The target is a pentapeptide repeat-containing protein from cyanobacteria. Its binding site is a stretch of loops mixing acidic, basic and hydrophobic side chains, and the binder is an antibody Fv.

Target sequence: MSYSVLDLVRDYAAGRRDFQGIELPQADLRGIHLAGADLRSADFRGANLAGANLRGCDLSFADFTGANLSGADLRGCLLFGSDFRGALLEGALLDHADYDAYTHFPAGFDPKAHRLHNISAGVSQ

Starting design: VH: QVQLQESGAGLVKPSETLSLTCGVAGGAILAYDHSWIRQPPGKGLEWIGEILRFGYIFYNPSLKSRVTISVDTSKSQFSLKLSSVTAADTAVYYCARTTDDEPGTGGFAYWGQGTLVTVSS VL: DIQMTQSPSILSASVGDRVTITCRASQSIDDWLAWYQQKPGKAPTLVIYDATTLHSGVPSRFSGTESGTEFTLTISSLQPDDFATYYCQQYFSYPYTFGQGTKLEIK

Predicted starting complex, target first:
């Protein structure tokens, strides 16, 4: 038995915010509301997150390879070590999201042009 | 409404450890970024370190070897310890929190009233 | 470390004047800059964040601008309550750093 999108929606509506390590590859998550959730190490490979509200989430070490994040709201997220290679980020909002040297972005994506903050720059450890 | 208040000893002997606590009312500590900031008398402001949302902690490199910041969510408090103090550490110490906007937005909108810590024998 | 340089150090002005305080960053900091007001014996209070965004409850006579690495705080018509010391602060990268302050005094 696997954790479903319906399980996620139900649990979030019930007030749960700890979703570390959930596995929803290829899932249809369009427009899902998960603001403020702890999604560290989640598996979203190839998932459809178009228009999702992920505002202020901890997405550190999450796998978004090949995911559709078009128009998603990622403002204020933590992105330490997360993987966005092959992801679609057109129209996504990323202001004040924090990333580090281990965050992977799609080819041609410039995090500085999208107002992301490299919080590890200039700080040892 | 969010309110912050510093507490701790106002007099610390040289070479000892300065210890302060910030009580946070009206808001969840791990939902926003909180900092310790100090101001020597008659001088400017110096950032000491920050607890980022979700509990990540970062320090000013100039103080990193002597500073520890910690959080106790059950008491709605976060703390500062600064070891091996000298007269140069005499300052008003503030705790502060960022604005109500999206997490990660800068600008410290909430400040404690400040507590003077004097390093003197 | 990113150095923030304020000018002038002291500004004398009269009620009703338009005043401008300048802050320059030693490198690009995007618009990740805040302005604070501090009165003697009190904690700083936030005036502007993200270079131009007026904090809630701050009078509309306060405004911020940015051009490259140069940032300004302007008070369009100075009021008695505005006499204070003003600090800029960058939050582009750790360590966060403040300008040395501008004391706004009554002429």
């Amino acid at each position: 038995m696997s954790y479903s999108v319906l399980d996620l929606v139900r649990d979030y509506a019930a007030g749960r915010r700890d979703f570390q390590g959930i596995e929803l590859p290829q899932a249809d998550l369009r427009g899902i509301h998960l603001a403020g959730a702890d999604l560290r190490s989640a598996d979203f490979r190839g998932a459809n997150l178009a228009g999702a509200n992920l505002r202020g989430c901890d997405l550190s070490f999450a796998d978004f390879t090949g995911a559709n994040l078009s128009g998603a709201d990622l403002r204020g997220c933590l992105l330490f070590g997360s993987d966005f290679r092959g992801a679609l980020l057109e129209g996504a909002l990323l202001d004040h999201a924090d990333y580090d040297a281990y965050t992977h972005f799609p080819a041609g994506f410039d995090p500085k042009a999208h107002r992301l903050h490299n919080i590890s720059a200039g700080v040892s450890q | 409404q969010v309110q912050l208040q510093e507490s701790g000893a106002g007099l610390v002997k040289p070479s000892e450890t300065l210890s302060l606590t910030c009580g946070v009312a009206g808001g969840a500590i791990l939902a926003y970024d909180h900092s310790w900031i100090r101001q020597p008398p008659g001088k400017g402001l110096e950032w000491i370190g920050e607890i980022l949302r979700f509990g990540y902690i970062f320090y000013n490199p100039s103080l990193k070897s002597r500073v520890t910041i910690s959080v106790d969510t059950s008491k709605s408090q976060f703390s500062l310890k600064l070891s091996s103090v000298t007269a140069a550490d005499t300052a008003v110490y503030y705790c502060a929190r960022t604005t109500d906007d999206e997490p990660g937005t800068g600008g410290f909108a909430y400040w404690g009233q400040g507590t003077l810590v004097t390093v003197s024998s | 470390d990113i150095q923030m340089t304020q000018s002038p150090s002291i500004l004398s002005a009269s009620v009703g004047d338009r005043v401008t305080i300048t802050c320059r960053a030693s490198q690009s900091i995007d618009d990740w800059l805040a302005w604070y007001q501090q009165k003697p014996g009190k904690a700083p209070t936030l005036v502007i964040y993200d270079a131009t965004t007026l904090h809630s409850g701050v009078p509309s006579r306060f405004s911020g601008t940015e051009s490259g690495t140069e940032f300004t705080l302007t008070i369009s018509s100075l009021q008695p309550d505005d006499f204070a010391t003003y600090y800029c602060q960058q939050y582009f990268s750790y360590p966060y750093t403040f300008g040395q302050g501008t004391k706004l005094e009554i002429k």

All structures and effects on binding are computed from predicted interfaces rather than measured. Numbering is sequential along each chain, following no antibody scheme. Binder residues are marked heavy or light, and unmarked residues belong to the target.

In CDR-H2, heavy R53 forms a salt bridge with D98, hydrogen-bonds to the G76 backbone and rests on L78. Heavy F54 covers A37, D38, G56, C57, D58 and L78. Is heavy R53→T + heavy F54→N a poorer predicted binder than the start?

Yes, far poorer, so the start remains the incumbent, the best design so far. The variant has no reliable pose. Short polar side chains probably replace neither the charge nor the ring, though the two effects cannot be separated.

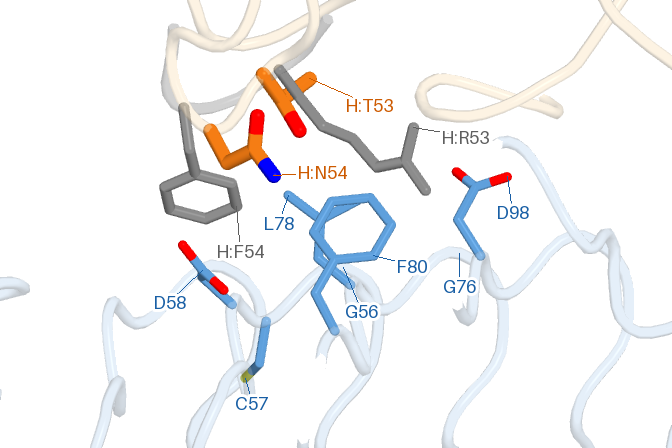
Heavy R53→T + heavy F54→N laid onto the incumbent's pose near D58, L78 and D98, with old side chains gray, new ones orange and target residues blue. Throughout, dashed lines are the polar contacts of just the one model drawn; some don't hold up in repeat predictions, and the text doesn't count them.

Heavy F54 spreads across its broad patch, while light P95 only grazes G122. Is modelled binding tighter, looser or the same with heavy F54→L + light P95→Q?

Looser. Heavy L54 keeps C57, D58 and L78 but misses the rest of the patch, light Q95 brushes V123, and heavy E102 loses its salt bridge to R55. Leucine's smaller surface is a plausible cause, but removing the proline may also matter.

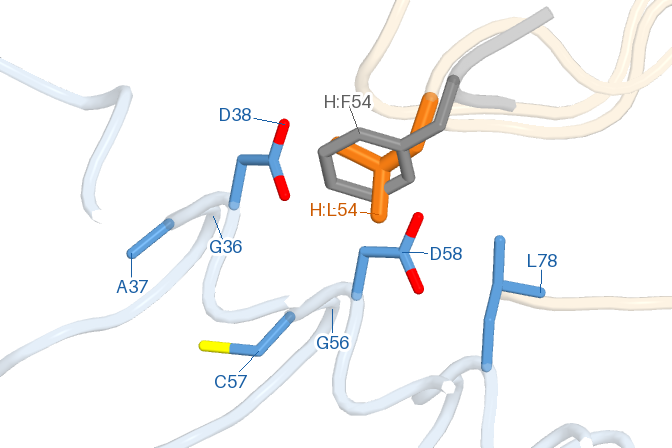
Heavy F54→L beside A37, D38, C57, D58 and L78.

In CDR-H3, heavy E102 pairs with R55 and R75, and heavy G104 just reaches H96. What happens to predicted affinity with heavy E102→K + heavy G104→L?

It falls steeply, and the binder cannot be placed with confidence. The arginines may repel the lysine, and leucine may crowd or stiffen the loop.

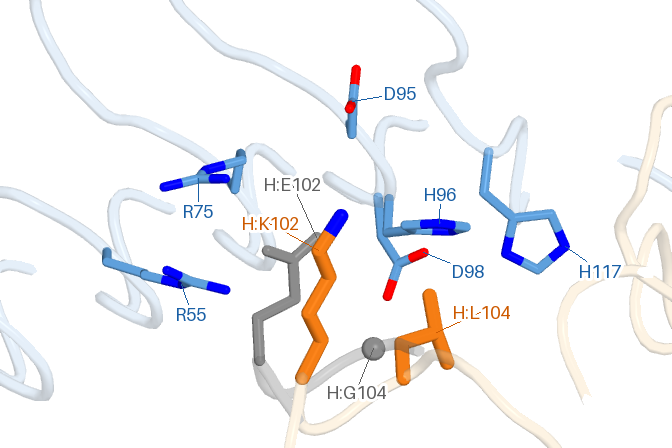
Heavy E102→K + heavy G104→L near R55, R75 and H96.

Heavy T105 makes only glancing contact with H96. Is heavy T105→S expected to bind more poorly than the incumbent?

No, it is predicted to be about equivalent, and the incumbent stays. Serine touches H96 just as lightly, suggesting that threonine's methyl group adds little.

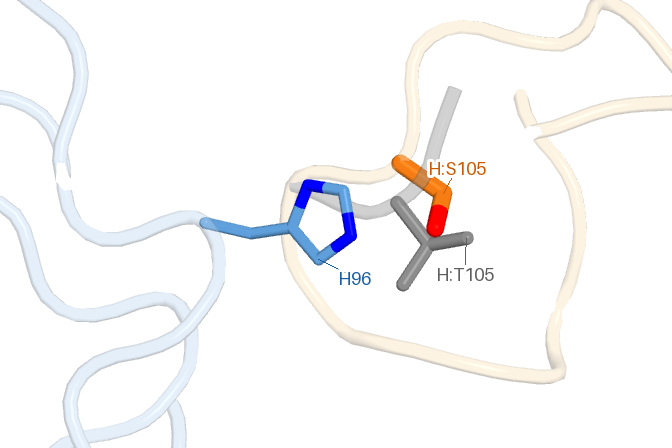
Heavy T105→S next to H96.

Heavy R53 engages G76, L78 and D98 at once. Does heavy R53→N alone make computed binding tighter, looser or no different?

Much looser, with no dependable pose. Losing this arginine is damaging even with heavy F54 intact, probably because asparagine has neither the reach nor the charge to pair with D98.

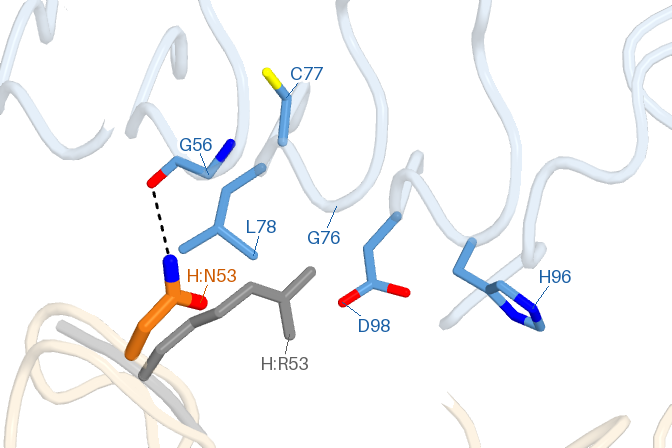
Heavy R53→N among G76, C77, L78 and D98.

Heavy Y56 hydrogen-bonds to D58 and lies against F80 and L78, the leucine that heavy R53 also touches. How does predicted affinity respond to heavy R53→L + heavy Y56→N?

It drops sharply, again without a trustworthy pose. Leucine cannot form a salt bridge, and asparagine has no aromatic face. Since losing the arginine may be enough, the tyrosine's own worth stays uncertain.

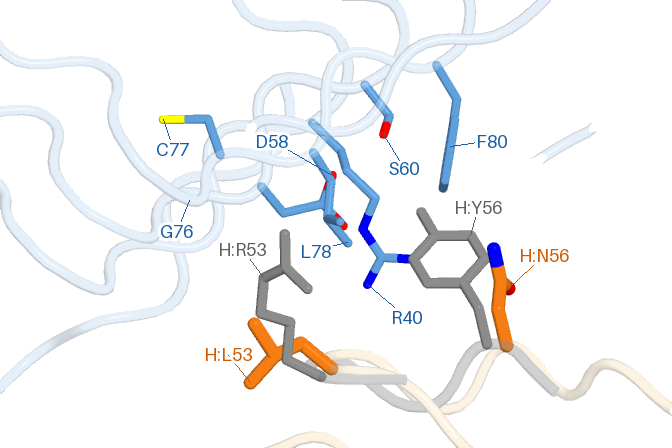
Heavy R53→L + heavy Y56→N laid onto the incumbent's pose near D58, G76, L78 and F80.

Heavy T105 skims H96, and light D50 hydrogen-bonds to the same histidine. Is heavy T105→A + light D50→L a poorer predicted binder?

No, a better one, and both changes are carried forward. Light L50 trades the hydrogen bond for packing against H96, which heavy A105 still only skims. Heavy E102 gains a hydrogen bond to H96 and light Y96 meets I119, while light W32 leaves L116. Less polar neighbours may suit the histidine, but neither change can be credited alone.

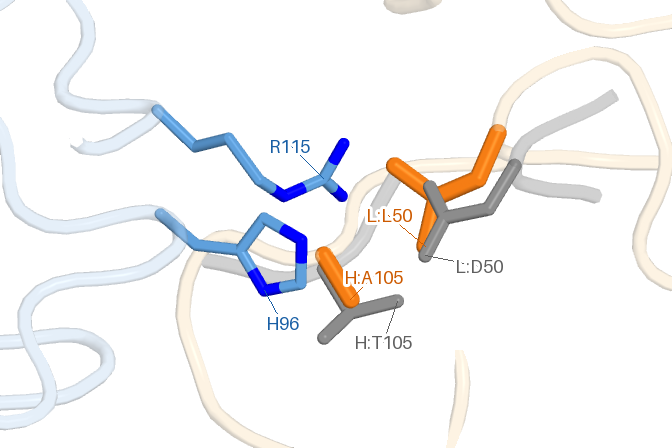
Heavy T105→A + light D50→L beside H96 and R115.

Heavy G106 has no lasting contact with the target, and light F92 hydrogen-bonds to H117 through its backbone. Should heavy G106→K + light F92→D tighten binding, loosen it or leave it alone?

Binding is predicted to tighten, and this variant becomes the incumbent. Light D92 keeps the backbone bond, and heavy K106 lightly touches D98 and H117. Heavy A105 settles against H96, while heavy L52 leaves L78 and light Y96 leaves I119. Heavy D33 now lies near the like-charged D98, so the lysine may help by offsetting these acids, although its effect is not isolated.

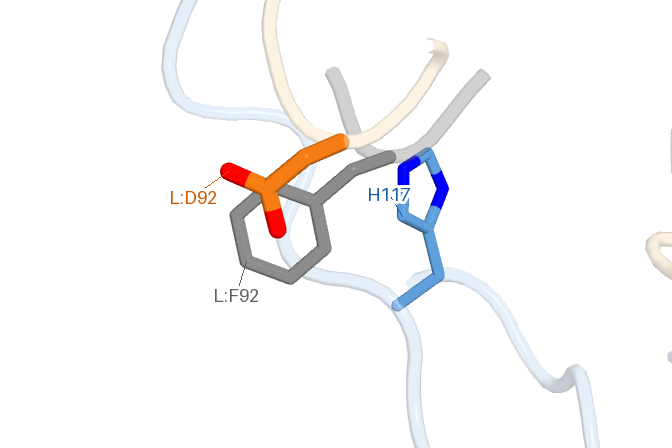
Light F92→D next to H117.

Light L50 now makes only faint contact with H96 and R115. Which way does predicted affinity move with light L50→D?

It rises, and the restored aspartate joins the incumbent. It packs against H96, hydrogen-bonds to it and forms a salt bridge with R115, so an acid seems to suit this basic corner. Heavy R53 adds a bond to the C77 backbone and heavy P103 meets R55 and R75, while heavy E102 loses its bridge to R55. In hindsight, the earlier gain probably comes from heavy T105→A rather than the leucine, though the surrounding sequence differs.

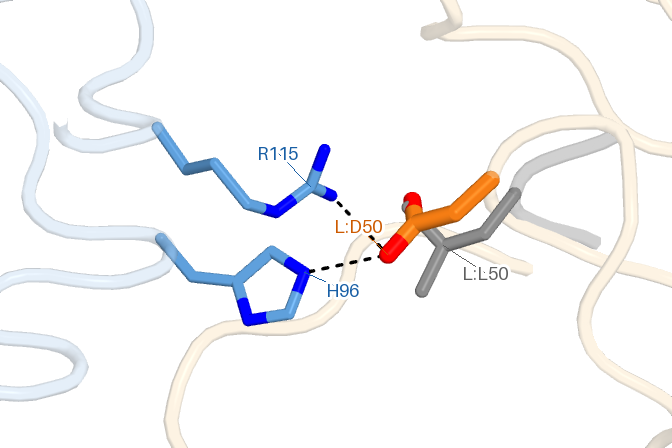
Light L50→D beside H96 and R115.

Heavy L52 leans on F80, and heavy R53 now holds G76, C77, L78 and D98. Is heavy L52→Y + heavy R53→I modelled as a poorer binder than the incumbent?

Yes, much poorer. Heavy Y52 reaches L78 and I119 and hydrogen-bonds to D98, but heavy I53 retains only L78. Heavy F54 also loses L78, and heavy Y56 its bond to S60. The tyrosine's contacts apparently cannot make up for the arginine's salt bridge and backbone bonds.

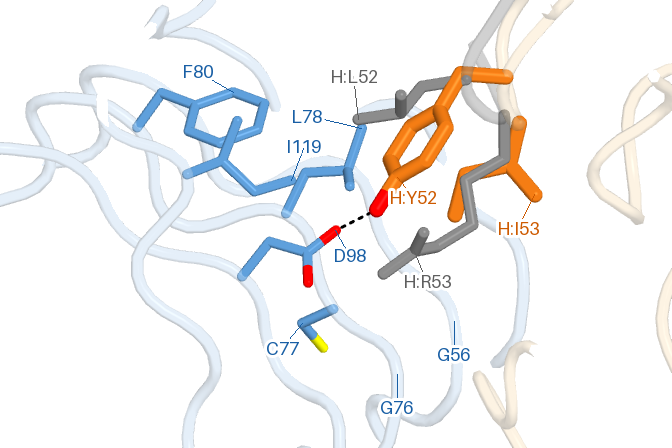
Heavy L52→Y + heavy R53→I among G76, L78, F80, D98 and I119.

Heavy G104 sits at the very edge of contact with G76 and H96. Is computed binding tighter, looser or the same with heavy G104→L alone?

Looser. The leucine presses against G76, but heavy E102 comes away from H96, and heavy P103 loses both R75 and its backbone bond to H96. Glycine probably permits a loop shape that positions its neighbours.

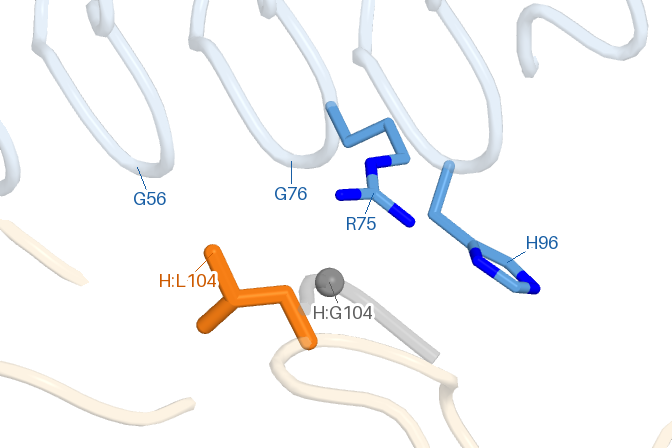
Heavy G104→L near G56, R75, G76 and H96.

Heavy A28, in CDR-H1, makes no consistent contact, whereas heavy A105 rests on H96. What does heavy A28→S + heavy A105→V do to predicted affinity?

It holds roughly steady, and the incumbent stays. Heavy S28 remains unengaged and heavy V105 still meets H96. Heavy L52 regains L78, while heavy P103 loses its bond to H96. A somewhat larger nonpolar group seems tolerable beside the histidine.

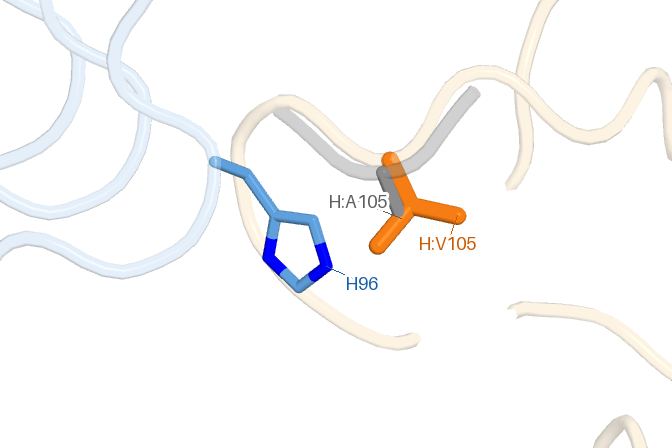
Heavy A105→V next to H96.

The incumbent's heavy A105 offers H96 just a methyl group. Is heavy A105→S a poorer predicted binder?

Yes, it is poorer, although serine still packs against H96. Heavy D101 gains a backbone bond to R55, heavy E102 bonds to H96 and heavy P103 meets G56. However, heavy R53 loses its bond to C77, and heavy P103 loses R75 and its bond to H96. Serine matches threonine and valine roughly matches alanine, which suggests that a hydroxyl is costly here, perhaps because it must shed water.

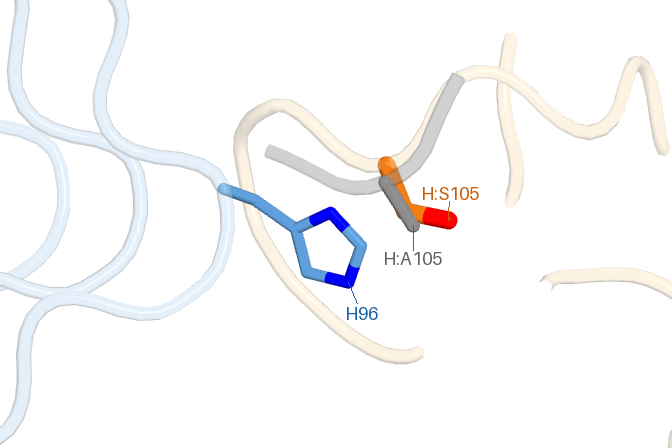
Heavy A105→S next to H96.

Heavy R53 links D98 with the G76 and C77 backbone, and heavy F54 covers the patch around A37, G56 and L78. Does heavy R53→K + heavy F54→H give tighter, looser or unchanged modelled binding?

Far looser, and the pose shifts. Heavy K53 keeps L78 but bonds to the G56 backbone and misses D98. Heavy H54 contacts D38 and R40 and hydrogen-bonds to D58, which heavy Y56 releases. Heavy E102 regains R55 and light D30 meets R115, without making up the loss. Keeping a charge and a ring seems insufficient, perhaps because lysine lacks arginine's spread of hydrogen-bond donors and histidine is smaller and more polar than phenylalanine.

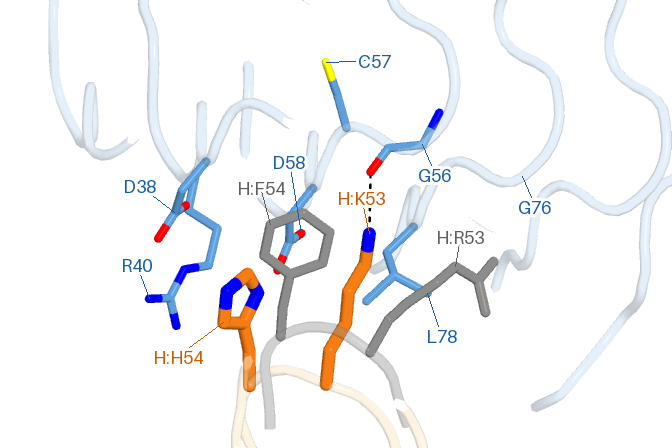
Heavy R53→K + heavy F54→H among D38, R40, G56, D58 and L78.

The best design overall carries heavy T105→A + heavy G106→K + light F92→D, with light D50 restored, and is predicted to bind far better than the start.

Final design: VH: QVQLQESGAGLVKPSETLSLTCGVAGGAILAYDHSWIRQPPGKGLEWIGEILRFGYIFYNPSLKSRVTISVDTSKSQFSLKLSSVTAADTAVYYCARTTDDEPGAKGFAYWGQGTLVTVSS VL: DIQMTQSPSILSASVGDRVTITCRASQSIDDWLAWYQQKPGKAPTLVIYDATTLHSGVPSRFSGTESGTEFTLTISSLQPDDFATYYCQQYDSYPYTFGQGTKLEIK

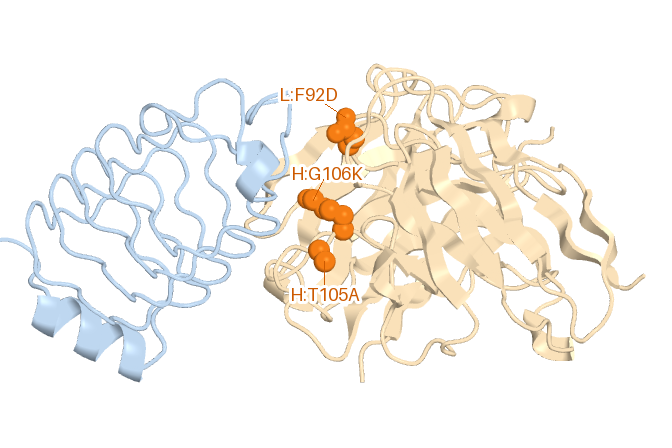
The final complex, with the target pale blue, the binder pale orange and side chains that differ from the start as orange spheres.

The predictions favor a CDR-H2 built around heavy R53, which pairs with D98 and bonds to the target's backbone, supported by aromatic heavy F54 and heavy Y56 over D58 and L78. In CDR-H3 they favor flexible heavy G104 and a small nonpolar residue at heavy 105 against H96. Heavy K106, which in the final model forms a salt bridge with D98 and packs against H117, is favored jointly with light D92. On the light chain they prefer an acid at position 50, facing H96 and R115, in a corner also held by light D31 and light W32.

They disfavor every tested replacement of heavy R53, bulk at heavy 104 and a hydroxyl at heavy 105. Replacing heavy F54 or heavy Y56, or reversing the charge of heavy E102, also looks risky, though that evidence comes only from paired changes.